Designing a minibinder against a maltogenic amylase C-terminal domain-containing protein

The target, from Enterococcus: MPVGNTEEINVEAALAAQNSLFYTYQKLIELRKELPVIVYGKYQVIETEEPNVLAYLRSLKKQKILVVVNFSDQKTTFPIGKYRVKQVLIQNYKKKITNNLLPYEAFSALIY

The starting binder, 78 residues long: MDAEKLISKELKELAKKNGTKLVVKRSSKESFILFIILKDKKGKKSPAATFLEYKEEELKELLKHIKKKLKKIIKKNQ

The site combined a helical face of the target (Leu21, Thr24, Tyr25, Leu28, Arg32) with strands and loops bearing Tyr43, Tyr56, Arg58, Phe71, Ile90 and Tyr104. The binder met it mainly with its second strand, a long loop and its second helix. All structures and binding effects here are model predictions, not experimental findings. Changed residues are always the binder's, and the partners they touch are the target's.

The first round combined Phe35→Tyr, in the strand against Leu21 and Tyr25, with Thr50→Ile, in the loop grazing Tyr56 and Val67. In sum, the prediction was neutral, and the starting design remained the running best. Ile50 reached Ile90 and Ala106 while Tyr35 lost Tyr25, so gain and loss may have cancelled.

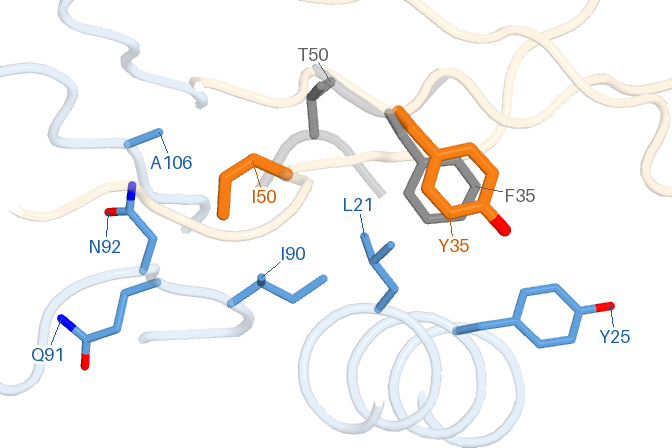
Thr50→Ile and Phe35→Tyr near target Leu21, Tyr25, Ile90 and Ala106, with old side chains gray, new ones orange and target residues blue. In every panel, a dashed line is a polar contact in that particular model; the discussion ignores those that don't recur across predictions.

Round two paired Phe51→Tyr, a loop residue lying on Thr24, Leu28 and Ile90, with Leu62→Glu, in the helix against Tyr43, Leu54 and Tyr56. The substitutions reduced predicted affinity and were dropped. Tyr51 only brushed Leu28, and Glu62 hydrogen-bonded to Tyr43 but left Leu54. Both plausibly brought polar groups where hydrophobic packing served better.

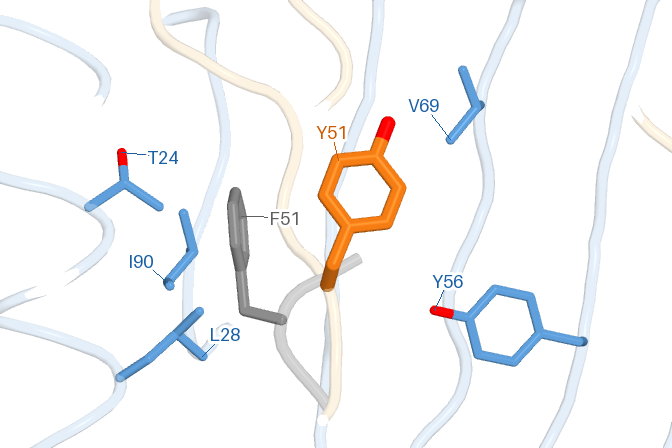
Phe51→Tyr with target Thr24, Leu28 and Ile90.

Next came Leu52→Asp, where the loop leucine rested on Ile38, Arg58 and Ile65. Placed in the running best, it shifted modelled binding favorably and was kept. Asp52 gave up Ile65 but formed a salt bridge with Arg58, suggesting that this arginine is better met by a charge than by a hydrocarbon.

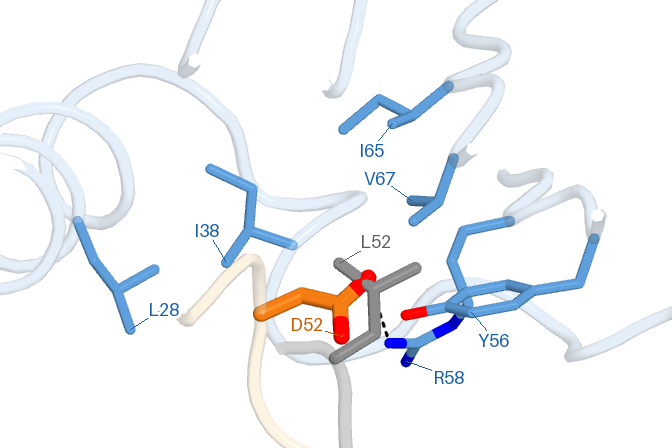
Leu52→Asp with target Ile38, Arg58 and Ile65.

Round four made Lys39→Pro, in the loop against Tyr104, and Ile73→Tyr, late in the helix against Asn52 and Phe71. The resulting sequence was predicted to bind more tightly, and both changes were carried forward. Pro39 stayed on Tyr104, while Tyr73 traded Phe71 for Ser72 and a hydrogen bond to Asp73. That bond may have helped, as may proline's stiffening of the loop.

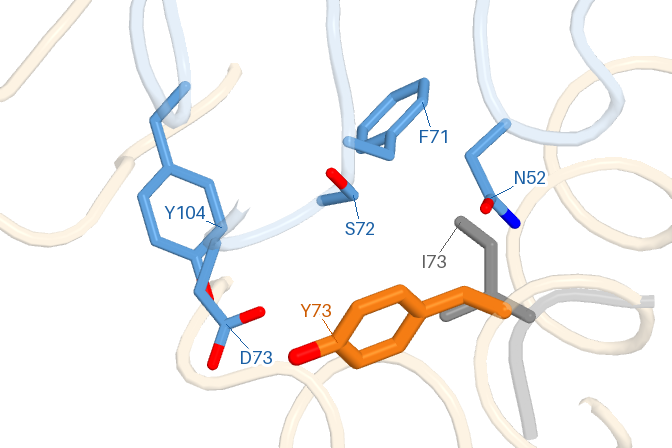
Ile73→Tyr with target Asn52, Phe71, Ser72 and Asp73.

Round five combined Ala48→Pro, in the loop on Ser20 and Leu21, with Tyr73→Ile, replacing the residue bonded to Asp73. The variant behaved as a compromised binder in the model and was discarded. Pro48 added Thr24, and Ile73 returned to Phe71 without the hydrogen bond. This fits a useful tyrosine, though the proline could also be responsible.

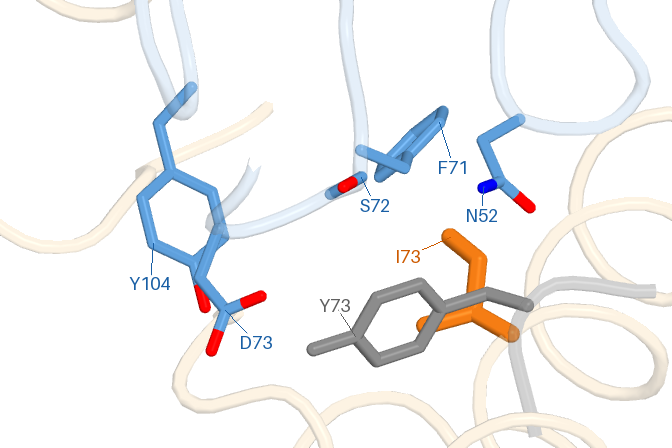
Tyr73→Ile with target Asn52, Phe71 and Asp73.

Ala48→Pro, again beside Ser20 and Leu21, then came with Thr50→Met; the threonine by now lay on Thr24 and Leu28. Against the running best, the pair was predicted to give a poorer binder and was set aside. Pro48 kept only Leu21, and Met50 moved to Ala106, Phe107 and Ser108, perhaps competing with the binder's Phe51, which lost Ala106.

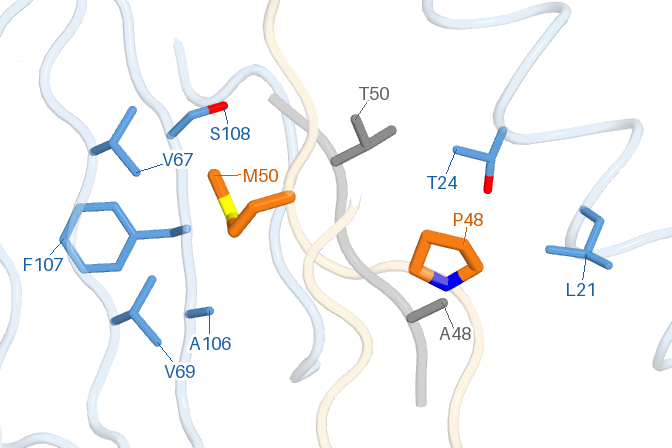
Thr50→Met and Ala48→Pro with target Leu21, Thr24, Ala106 and Phe107.

Round seven tried Phe51→Gln and Lys72→Ala. The phenylalanine now sat among Val67, Ile90, Ala106, Phe107 and Ser108, and the helical lysine touched Pro51. The net prediction was a setback, so neither was retained. Ala72 still touched Pro51, but Gln51 held only Val67, making the emptied hydrophobic pocket the likelier cause.

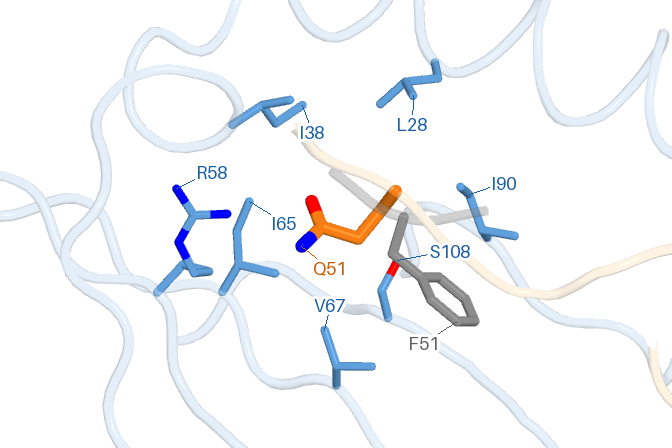
Phe51→Gln with target Val67, Ile90 and Ser108.

Ser46→Phe altered a loop residue that lay against Asn92 and shared a backbone hydrogen bond with it. The substitution lowered computed affinity and was rejected. Phe46 still touched Asn92, but the bond was gone, probably because a bulky side chain kept the backbones from meeting.

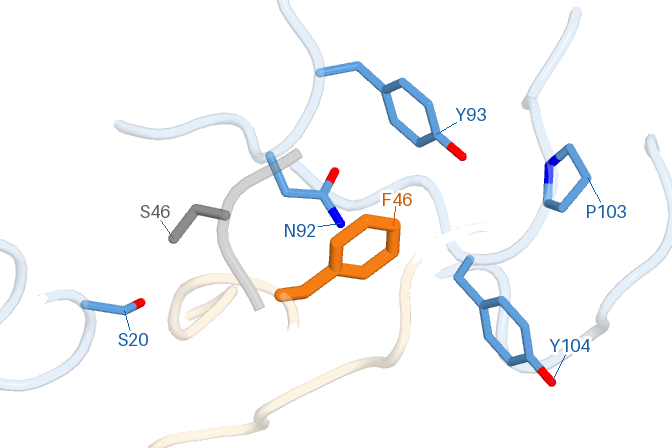
Ser46→Phe with target Ser20, Asn92 and Tyr93.

Round nine joined Thr50→Ser, on Thr24 and Leu28, to Phe51→Arg, in the Val67 and Ile90 pocket. Introduced into the running best, they shifted predicted binding unfavorably and were dropped. Ser50 only grazed Tyr56, and Arg51 lay on Leu28 and Ile90, its charge presumably ill suited to the pocket.

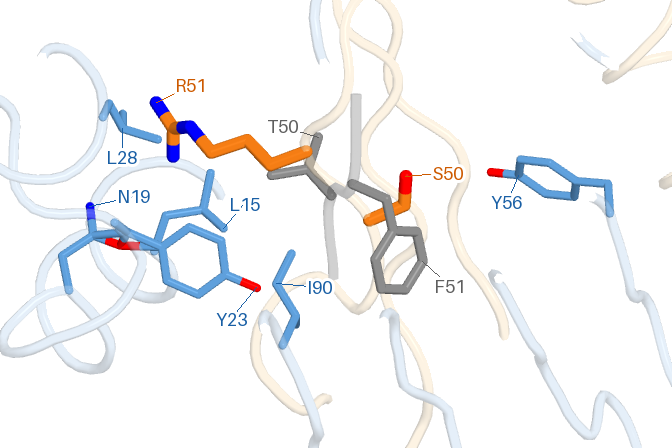
Phe51→Arg and Thr50→Ser with target Leu28, Tyr56 and Ile90.

Round ten combined Ser46→Tyr, at the Asn92 contact, with Glu53→Lys. This loop glutamate formed a salt bridge with Arg32, touched Val39 and used its backbone to bond with Ile38 and Arg58. The sequence was expected to bind more loosely and went no further. Tyr46 left Asn92 for Ser20, and Lys53 scarcely reached the target, so either lost anchor could explain the result.

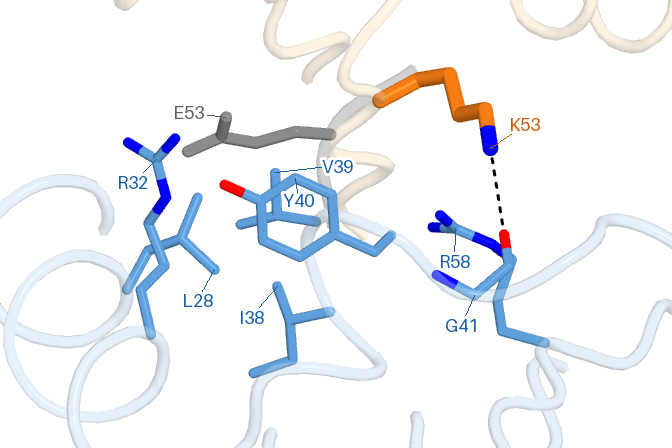
Glu53→Lys with target Arg32, Ile38, Val39 and Arg58.

Ser46→Leu, at Asn92, was next tried with Thr50→Val, on Thr24 and Leu28. The variant was modelled as a weaker binder and discarded. Leu46 touched Asn92 without the backbone bond, and Val50 merely skimmed Tyr56 and Val67. Since valine matches threonine in size, the hydroxyl may help position this loop.

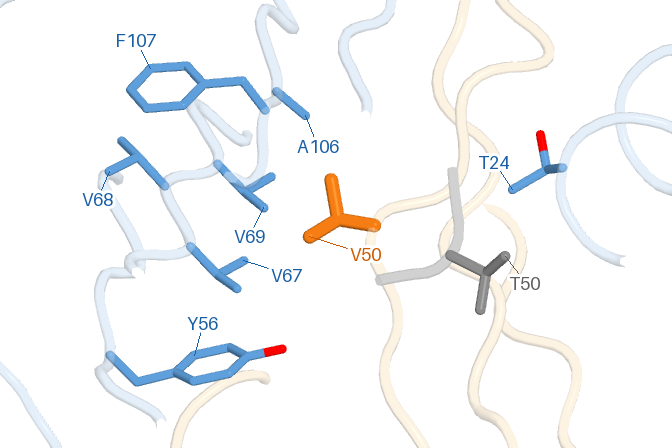
Thr50→Val with target Thr24, Tyr56 and Val67.

Round twelve made Phe35→Leu, on Leu21 and Tyr25, and Lys45→Arg, in the loop against Tyr93. Compared with the running best, this was a poorer predicted binder and was not kept. Neither new side chain held a stable contact. Leucine may lack the ring's reach; the contacts do not explain why arginine let go.

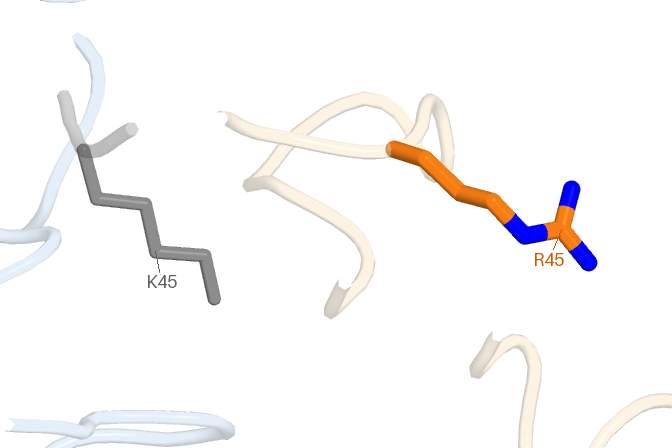
Lys45→Arg, with no target residue near enough to be drawn.

Ile33→Trp changed a strand residue resting on Tyr25 and Leu28. The computed result was a setback, and isoleucine stayed. Trp33 kept those partners and added Arg32, but the binder's Ser27 lost its bond to that arginine and its Ala48 left the target helix. Crowding is possible, although such losses accompanied unrelated changes too.

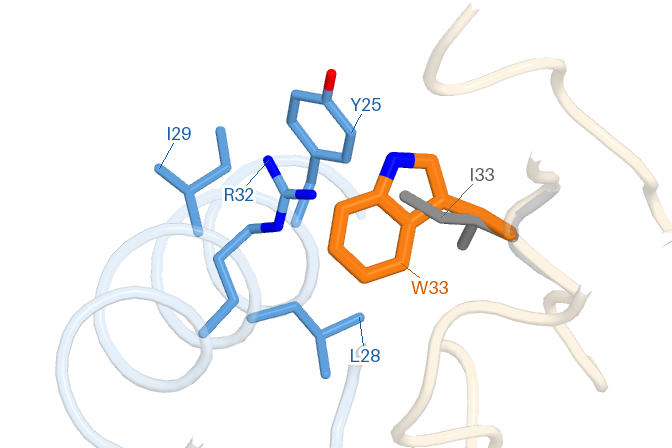
Ile33→Trp with target Tyr25, Leu28 and Arg32.

Round fourteen paired Phe51→Val, in the pocket, with Glu53→Gln, opposite Arg32. The substitutions reduced expected affinity and were rejected. Val51 touched only Leu28 and Ile90, while Gln53 kept the backbone bonds but exchanged the salt bridge for a hydrogen bond. Lost bulk and lost charge could each have contributed.

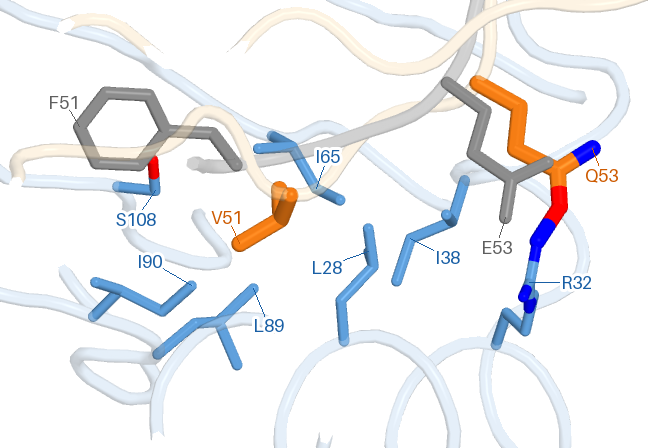
Phe51→Val and Glu53→Gln with target Leu28, Arg32 and Ile90.

Tyr54→Gln and Lys69→Tyr came next. The loop tyrosine hydrogen-bonded to Tyr56; the helical lysine bonded to Thr48, Asn52 and Val53 and lay against Leu54. In the running best, the pair moved modelled binding unfavorably and was dropped. Gln54 hardly met Tyr56 or Arg58, and Tyr69 rested on Val53 and Leu54 without hydrogen bonds, so lost polar pairing probably mattered.

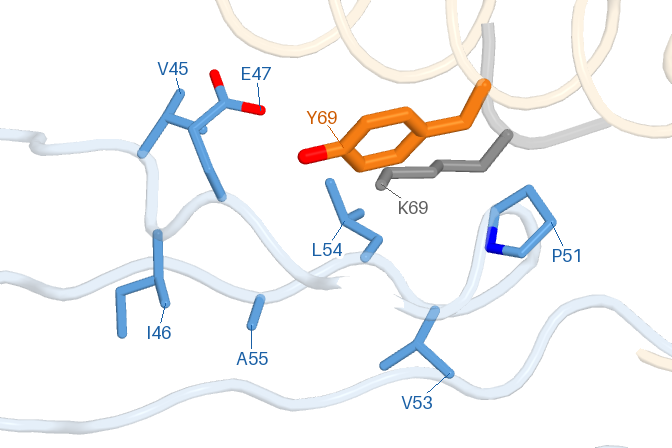
Lys69→Tyr with target Val53 and Leu54.

Round sixteen tested Glu53→Lys alone, at the Arg32 salt bridge. This sequence was predicted to bind far more loosely and was discarded. Lys53 put a positive charge beside Arg32 and lost the backbone bond with Ile38. Replacing attraction with repulsion is the likely explanation for so large a fall.

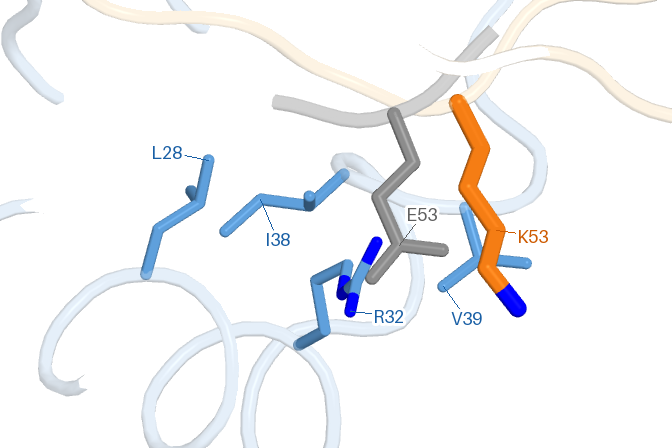
Glu53→Lys with target Arg32, Ile38 and Val39.

Phe51→Tyr was also tested alone, with the old ring among Val67, Ile90 and Ala106 to Ser108. The variant behaved as an inferior binder in the model, and phenylalanine stayed. Tyr51 lay on Thr24, Leu28 and Ile90 instead, suggesting that the pocket accommodates even an added hydroxyl poorly.

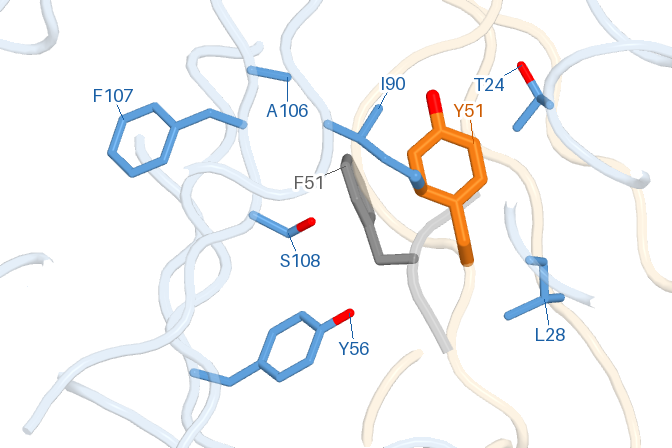
Phe51→Tyr with target Thr24, Leu28, Ile90 and Ala106.

Round eighteen made two changes in the helix, Glu61→Asp against Tyr43 and Lys72→Ala against Pro51. Against the running best, they were predicted to give a better binder, and both were adopted. Asp61 gained a hydrogen bond to Tyr43, as did the backbone of the binder's Leu62, while Ala72 kept Pro51. The shorter acid may fit Tyr43 better, and alanine favors helices, but neither change was tested alone.

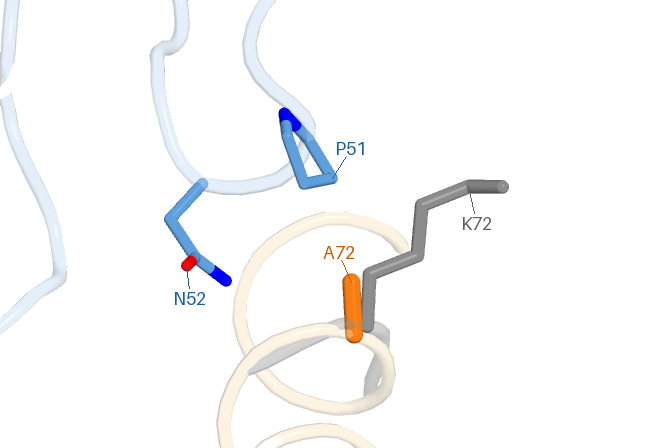
Lys72→Ala with target Pro51 and Asn52.

Round nineteen combined Thr50→Met with Tyr73→Val. The threonine lay on Thr24 and Leu28, its backbone now bonded to Thr24; the tyrosine touched Ser72 and bonded to Asp73. Overall, the prediction was a setback, and neither was kept. Met50 touched only Ile90, and Val73 met Asn52, Phe71 and Ser72 but not Asp73. Either lost hydrogen bond might account for it.

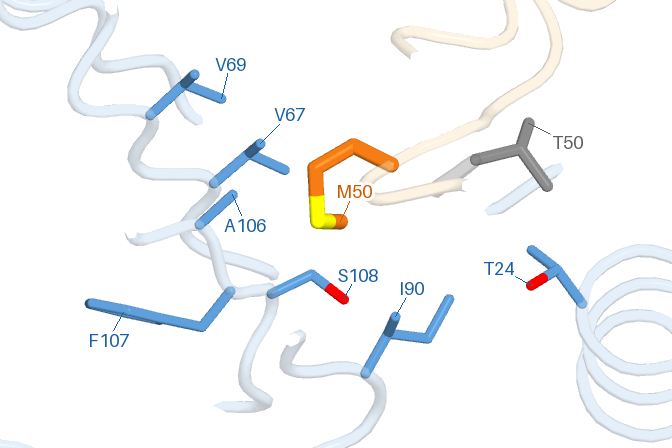
Thr50→Met with target Thr24, Ile90 and Ala106.

The best design overall came from round eighteen and carried Lys39→Pro, Leu52→Asp, Glu61→Asp, Lys72→Ala and Ile73→Tyr. It was predicted to bind far better than the start, with a confidently modelled interface.

Its sequence: MDAEKLISKELKELAKKNGTKLVVKRSSKESFILFIILPDKKGKKSPAATFDEYKEEELKDLLKHIKKKLKAYIKKNQ

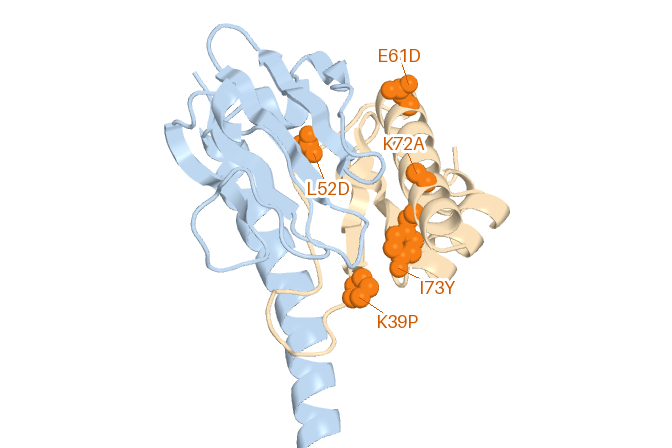
The final complex, with the target pale blue, the binder pale orange and side chains that differ from the start as orange spheres.

For this target, the predictions most clearly favor a binder whose loop carries acids at 52 and 53, facing the target's Arg58 and Arg32, next to a phenylalanine at 51 in the Val67 and Ile90 pocket. They also favor a small serine at 46, whose backbone pairs with target Asn92, and isoleucine over tryptophan at 33. On evidence from paired changes, they lean toward an aromatic ring at 35, threonine at 50, leucine at 62, and hydrogen bonds from the binder's Tyr54, Asp61, Lys69 and Tyr73 to the target's Tyr56, Tyr43, Thr48 and Asp73, respectively. They argue against bulk at 46, polar or smaller side chains at 51 and, above all, a positive charge at 53.